The starting design is a 73-residue helical minibinder that lies across a helix and neighbouring strands of its target, an acylphosphatase from Actinomycetota.

Target sequence: MLALHLTVSGRVQGVGFRWWAQNTARALGLAGRVRNLPDGRVEIIAQGEPDAVRRLLRFAIEAPTTTSRPGWVDDYDLSWPEPEPGKIGFYAG

Starting design: DDELEEEILEEMMERYPGLPEEYGEEFREMIKKSGFREASGASEEERRALLRDLVEVFIGRIERREAAKAKKQ

Predicted starting complex, target first:
């Protein structure tokens, strides 16, 4: 199991990005959440199968998008926290 | 891990020979920032796939930058 902490900047708030992230992560079978940060960035915390985590990361940061991702991602930061056992589902907050 | 990073850089240069040399430093910073060594829940093969994805995204962004520069000229 692999966990990802991803923060993206750009035109990512108020454009449907969290909806896209929730739908994409659910389709990949990932658990976690996505939320708007006060500084205008979006935070994604996701965990699951390493291949699914890798795909979510790629979809979230690629430009241009291959998944109809709304907005535009200028830059990102990522890290690899410890997975949280028993987490189920992916939600927008 | 230094060996993996150098292997991926060499692979990038072979696959994308038209990429300006000046991006070498930015590439190394992207790899370092990725923290791929800390993705311990992934196997070595999965970490290689992760790095290849990051490289492909990096290349795509560089190519877009170069295309934008060309239009200004």
């Amino acid at each position: 199991m692999l966990a990802l902490h991803l923060t993206v900047s750009g035109r990512v708030q108020g454009v449907g990005f969290r909806w896209w992230a929730q739908n994409t992560a659910r389709a990949l079978g990932l658990a976690g959440r996505v939320r708007n940060l006060p500084d205008g960035r979006v935070e994604i915390i996701a965990q699951g199968e390493p291949d699914a985590v890798r795909r979510l990361l790629r979809f979230a940061i690629e430009a241009p998008t291959t998944t109809s991702r709304p907005g535009w991602v200028d830059d990102y930061d990522l890290s690899w926290p410890e997975p949280e056992p028993g987490k189920i589902g992916f939600y927008a907050g | 891990d230094d060996e993996l990073e150098e292997e991926i850089l060499e692979e990038m240069m072979e696959r994308y020979p038209g990429l300006p040399e000046e991006y070498g430093e930015e590439f190394r910073e992207m790899i370092k920032k990725s923290g791929f060594r800390e993705a311990s829940g992934a196997s070595e093969e999965e970490r290689r796939a992760l790095l290849r994805d990051l490289v492909e995204v990096f290349i795509g962004r560089i190519e877009r930058r170069e295309a934008a520069k060309a239009k200004k000229q």

The binder's third helix supplies most of the interface. Its L50 rests against target R54 and W80, D53 forms salt bridges with target R54 and R58, and R61 hydrogen-bonds to the target backbone. From the second helix, K33 pairs with target D77, while S34 and the following loop meet target W80.

Every structure and outcome here comes from computation, not experiment. Each candidate mutates the reference, meaning the best design so far. Residues belong to the binder unless marked as the target's.

## Candidate 1: Larger side chains

K33 pairs with target D77, A39 touches target W80, and A42 grazes target L2 and P50. What do K33->R, A39->L and A42->F do?

Prediction: Predicted affinity is much lower. R33 adds a salt bridge to target D75 and F42 meets target L2, but G35, E56 and R61 lose polar contacts. The extra bulk may disturb how the binder sits.

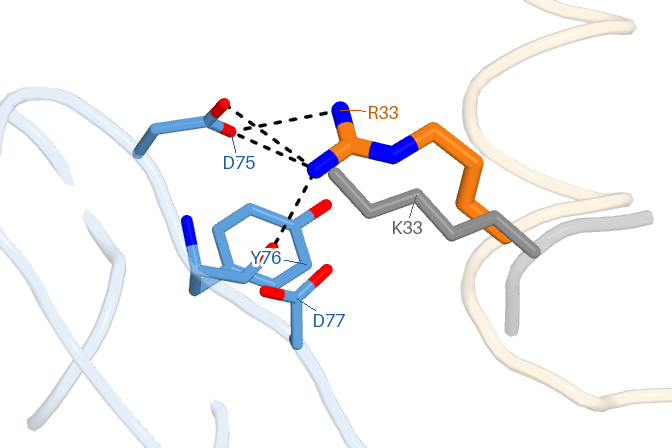
K33->R beside target D75, Y76 and D77, with the old side chain gray, the new orange and target residues blue. In every panel, a dashed line is a polar contact in that particular model; a bond that most other predictions lack is treated as absent in the text.

## Candidate 2: Acids to amides

E46 touches target P50, and E56 pairs with target R58. What if E46->Q and E56->Q remove their charges?

Prediction: Predicted affinity is about the same. Q46 keeps its contact while Q56 gives up the salt bridge, which therefore seems dispensable.

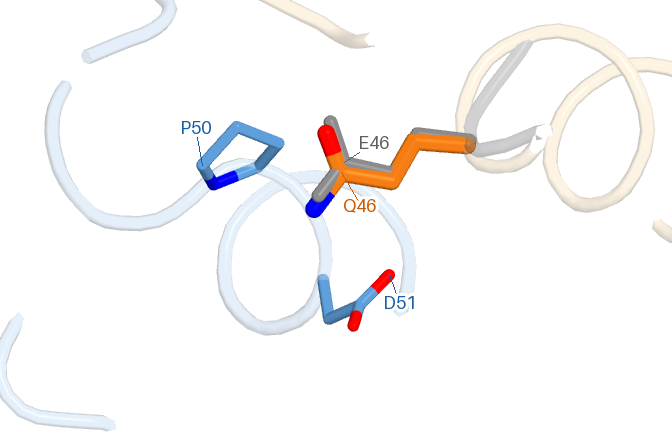
E46->Q near target P50 and D51.

## Candidate 3: Around a tryptophan

S34 makes a backbone hydrogen bond with target W80, which F36 grazes and A39 touches. How do S34->M, F36->W and A39->S fare?

Prediction: The predicted effect is strongly negative. M34 reaches target Y76 and L78, and W36 leans on target W80, but G35, E56 and R64 lose contacts. Crowding here may shift the binder.

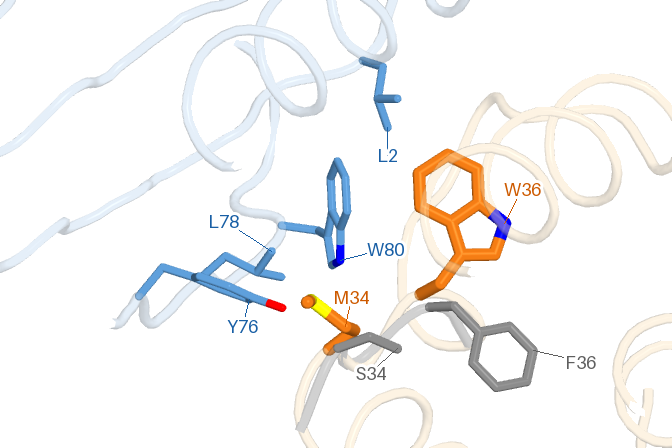
S34->M and F36->W with target L2, Y76, L78 and W80.

## Candidate 4: Opposite ends

E38 skims target W80, G41 skims target M1, L2 and P50, and R64 lies against target W72. What follows from E38->Q, G41->Q and R64->L?

Prediction: Little changes in predicted affinity. Q41 hydrogen-bonds to target E82 and L64 adds target A63 and P64, perhaps offset by R61 losing its bond to target D74.

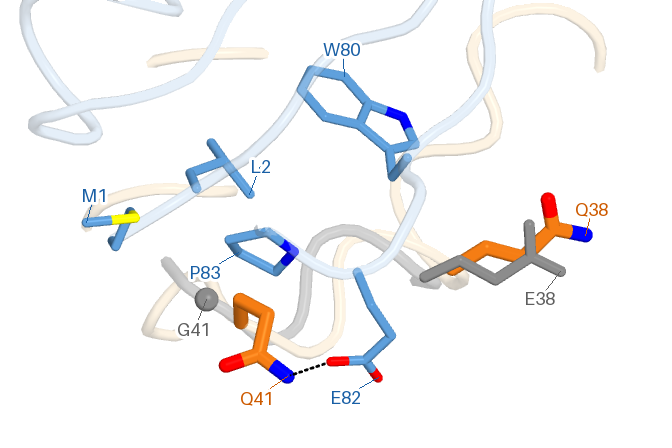
G41->Q and E38->Q with target L2, W80, E82 and P83.

## Candidate 5: Adding rings

G35 makes a backbone hydrogen bond with target W80, A39 touches that tryptophan, and E46 meets target P50. What about G35->H, A39->L and E46->F?

Prediction: Predicted affinity is higher, and this becomes the reference. H35 bonds to the backbone of target L78, L39 stays against target W80, and F46 spreads over target L2, P50 and R54. Covering more nonpolar surface plausibly helps, though no mutation is tested alone.

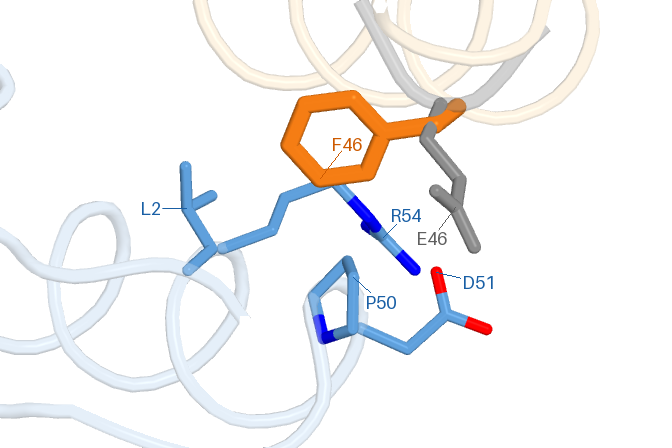
E46->F among target L2, P50, D51 and R54.

## Candidate 6: Behind the interface

F27 and I31, in the second helix, make no lasting target contact, while E38 skims target W80. Do F27->I, I31->L and E38->Q matter?

Prediction: The predicted effect is negative, even though Q38 gains a hydrogen bond to the backbone of target W80. The contacts do not explain this; the binder's internal packing may suffer.

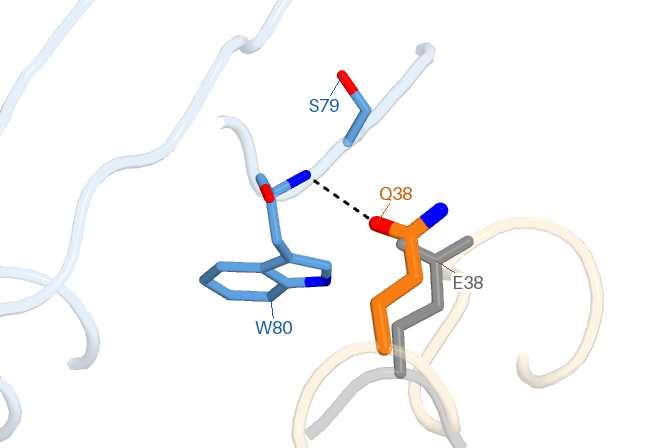
E38->Q beside target S79 and W80.

## Candidate 7: Polar positions

S34 bonds to target W80, H35 to target L78, and D53 pairs with target R54 and R58. What happens with S34->L, H35->Y and D53->T?

Prediction: Predicted affinity is far lower. T53 hydrogen-bonds to target R54 but cannot form salt bridges, Y35 loses steady contact, and K33 loses the pairing with target D75 that it has in the reference. Lost charge pairing probably contributes.

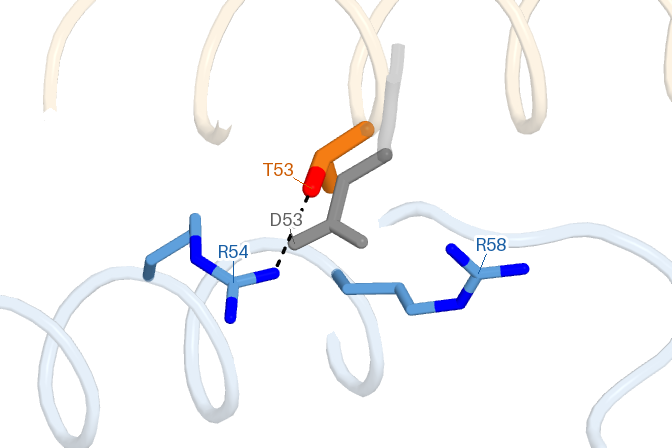
D53->T facing target R54 and R58.

## Candidate 8: An amide and a tyrosine

H35 bonds to the backbone of target L78, and L54 just reaches target I61. How do H35->N and L54->Y compare?

Prediction: The predicted effect is roughly neutral. N35 preserves the hydrogen bond and Y54 meets target L57, suggesting that a smaller polar side chain can serve at position 35.

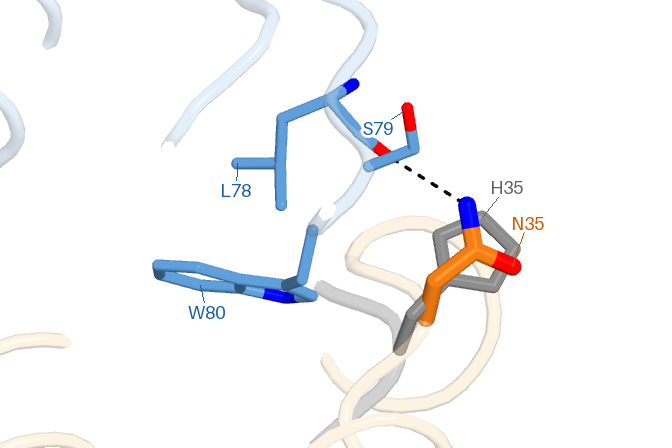
H35->N alongside target L78, S79 and W80.

## Candidate 9: The interface edges

A42 has no steady partner in this reference, and R64 touches target W72. What do A42->F and R64->L bring?

Prediction: The predicted effect is positive, and both mutations enter the reference. F42 covers target L2 and P50, while L64 sits against target A63, P64 and W72, likely burying nonpolar surface. Each appeared earlier in a candidate that did not improve, so context seems to matter.

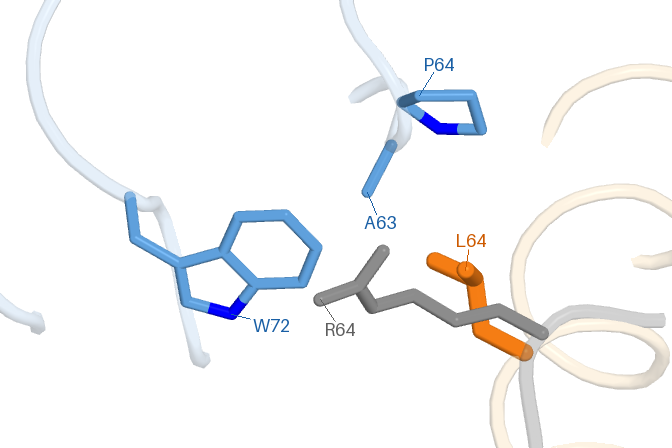
R64->L with target A63, P64 and W72.

## Candidate 10: Methionine and isoleucine

K33 pairs with target D75 and bonds to the backbone of target Y76; F42 covers target L2 and P50. What comes of K33->M and F42->I?

Prediction: The result is much lower predicted affinity. M33 only brushes the target, and I42 has no lasting contact. Methionine lacks lysine's charge and hydrogen-bond donor, a likely cost beside an acidic strand.

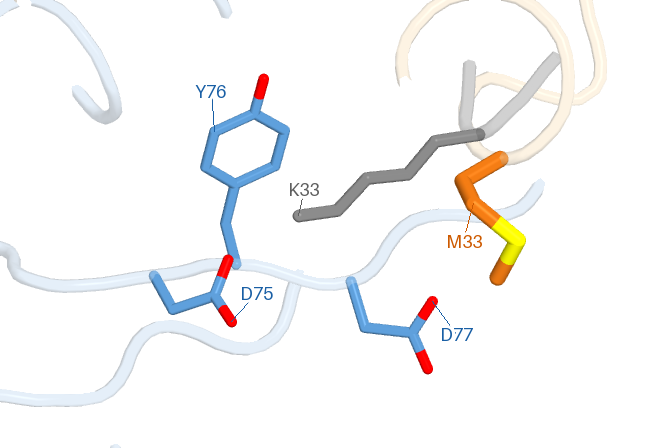
K33->M near target D75, Y76 and D77.

## Candidate 11: Trading places

F42 contacts target L2 and P50, while L50 contacts target R54 and W80. What if they swap, through F42->L and L50->F?

Prediction: Predicted affinity holds about level. F50 additionally reaches target L57 while L42 keeps only target L2, so gains and losses may cancel.

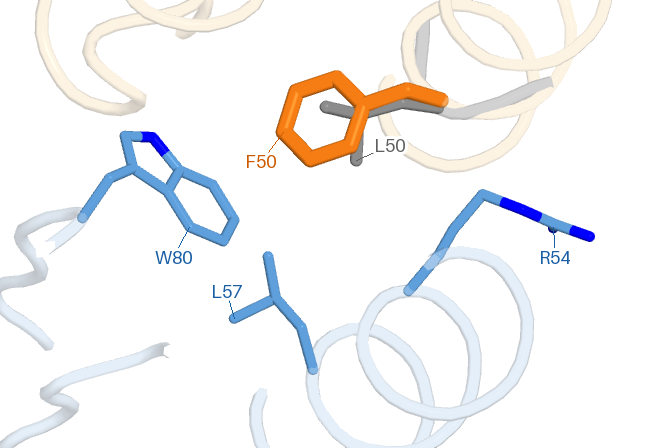
L50->F among target R54, L57 and W80.

## Candidate 12: An acid in the loop

F42 lies over target L2 and P50, and L64 over target A63, P64 and W72. How do F42->D and L64->I fare?

Prediction: Predicted affinity is essentially unchanged, although D42 makes no steady contact and I64 loses target P64. The ring at position 42 appears optional, which points toward K33->M as the costlier mutation in candidate 10.

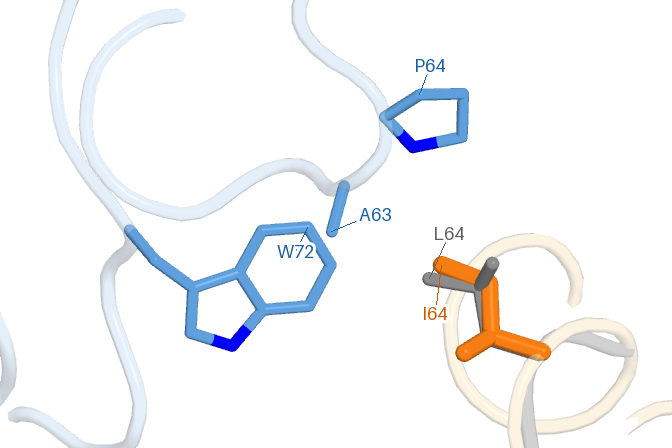
L64->I beside target A63, P64 and W72.

## Candidate 13: A charge reversal

L39 touches target W80, E56 touches target R58, and R61 bonds to the backbone of target I61 and V73. What do L39->Q, E56->Y and R61->E change?

Prediction: Predicted affinity is lower. Y56 adds contact with target E62, but E61 merely grazes target A63. Glutamate cannot donate hydrogen bonds to backbone carbonyls as arginine does, which may explain part of the loss.

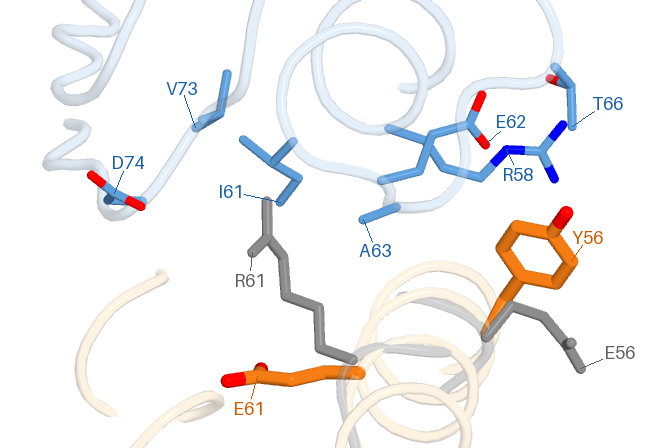
R61->E and E56->Y with target R58, I61, E62, A63 and V73.

## Candidate 14: Small polar residues

D53 pairs with target R54 and R58, and G60 skims target A63. What is the effect of D53->S and G60->N?

Prediction: A negative effect is predicted. S53 hydrogen-bonds to target R54 without the salt bridges, and N60 gains nothing. As with threonine, a hydroxyl seems a poor substitute for a negative charge.

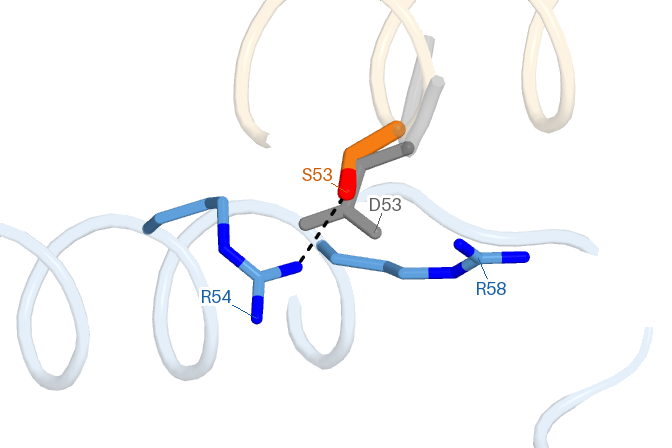
D53->S facing target R54 and R58.

## Candidate 15: Isoleucine and aromatics

K33 engages target D75 and Y76, H35 bonds to target L78, and A49 touches target R54. Where do K33->I, H35->Y and A49->F lead?

Prediction: They lead to far lower predicted affinity. F49 keeps its partner, but I33 loses steady contact and Y35 touches target L78 without a hydrogen bond. This strand apparently favors polar partners.

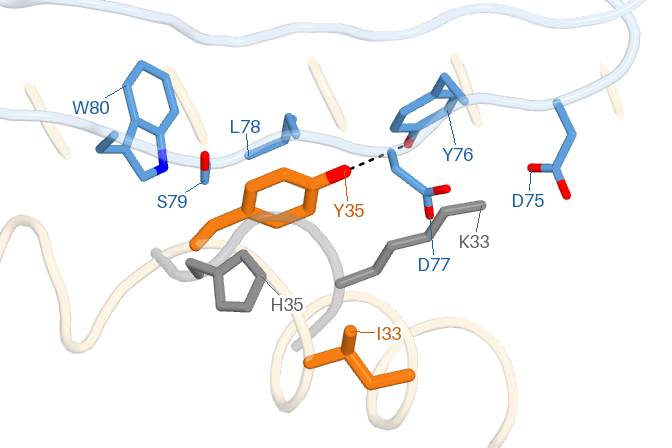
H35->Y and K33->I along target D75 through W80.

## Candidate 16: Revisiting starting residues

F42 and F46 cover target L2 and P50, with F46 also reaching target R54; L50 meets target R54 and W80. What about F42->A, F46->E and L50->I?

Prediction: The predicted effect is large and negative. I50 keeps its partners, but A42 has none, E46 retains only target P50, and H35 lets go of target L78. Since position 42 tolerates change, losing F46 is a plausible cause, though I50 could contribute.

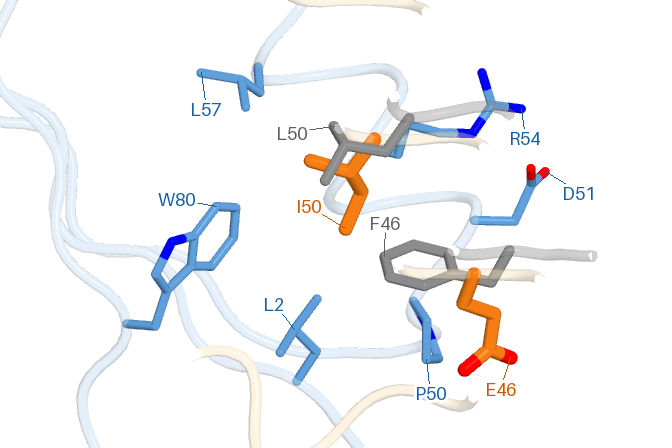
L50->I and F46->E with target L2, P50, R54 and W80.

## Candidate 17: Along the third helix

A49 touches target R54, E56 target R58, and V57 target I61 and E62. How do A49->W, E56->D and V57->Y perform?

Prediction: Predicted affinity comes out lower. D56 pairs with target R58 and Y57 reaches target Y76, but K33 and H35 lose their hydrogen bonds to the target backbone. The large rings may displace them.

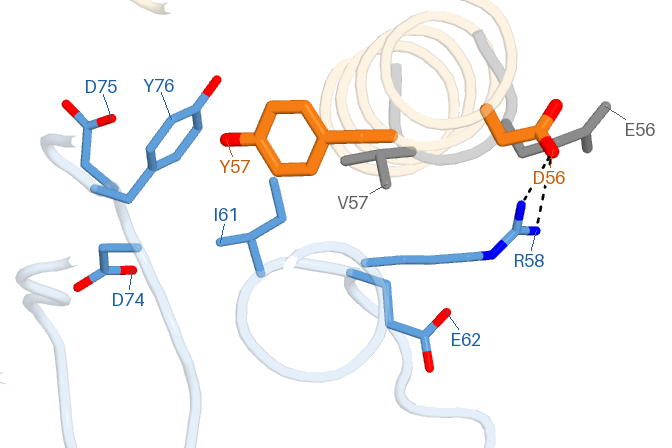
V57->Y and E56->D near target R58, I61, E62 and Y76.

## Candidate 18: Changing charges

E38 skims target W80, L50 sits against target R54 and W80, and L64 covers target A63, P64 and W72. What happens with E38->L, L50->K and L64->I?

Prediction: Predicted affinity is much lower, and no reliable bound arrangement emerges, so new contacts cannot be read. One possibility is that K50 puts a positive charge in a nonpolar spot beside target R54.

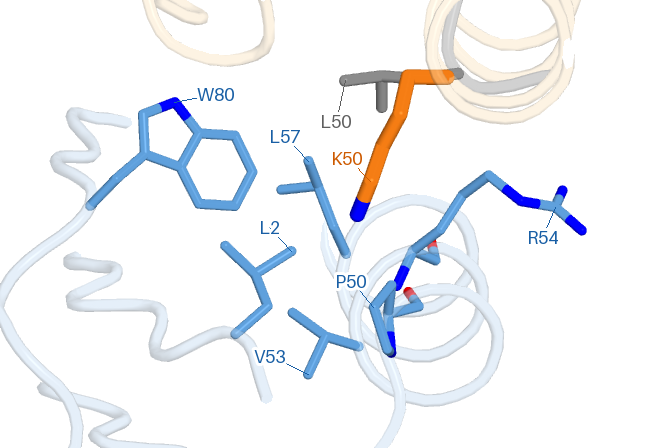
L50->K laid onto the reference's pose, with target V53, R54, L57 and W80.

## Candidate 19: A pair of valines

A49 touches target R54, and E56 touches target R58. Do A49->V and E56->V make a difference?

Prediction: Predicted affinity hardly moves. The valines keep the same partners, again suggesting that position 56 needs no charge.

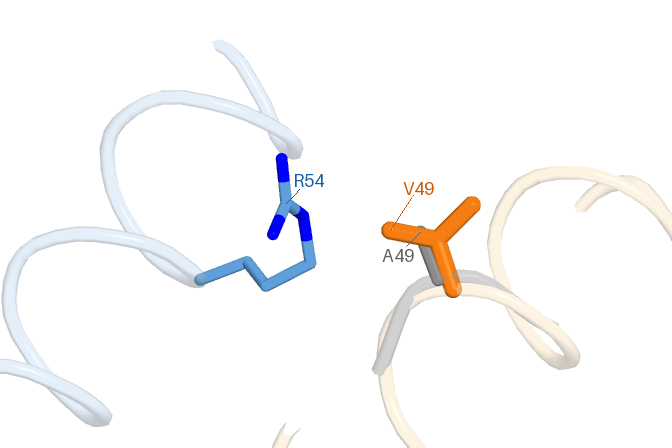
A49->V beside target R54.

## What the target wants

The best design is candidate 9, with far higher predicted affinity than the start and a confidently modelled interface. It carries G35->H, A39->L, A42->F, E46->F and R64->L.

Final design: DDELEEEILEEMMERYPGLPEEYGEEFREMIKKSHFRELSGFSEEFRRALLRDLVEVFIGRIELREAAKAKKQ

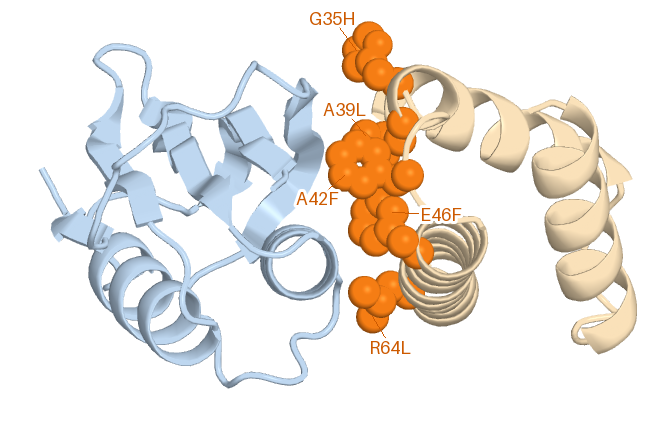
The final complex, with the target pale blue, the binder pale orange and side chains that differ from the start as orange spheres.

Because mutations always come in groups, lessons about single positions are inferences. The predictions favor keeping the polar anchors: lysine at 33 for target D75 and Y76, aspartate at 53 for target R54 and R58, and arginine at 61 and histidine or asparagine at 35 for the target backbone.

Around these, they favor nonpolar cover: phenylalanine at 46 over target L2 and P50, leucine at 39 and leucine or phenylalanine at 50 against target W80, and leucine or isoleucine at 64 beside target W72. Positions 42 and 56 are more forgiving.

They disfavor designs that replace K33, even with arginine, neutralize D53, reverse the charge of R61 or put lysine at 50. Bulky residues at 34, and tyrosine at 35 or 57, also appear only in designs with lower predicted affinity.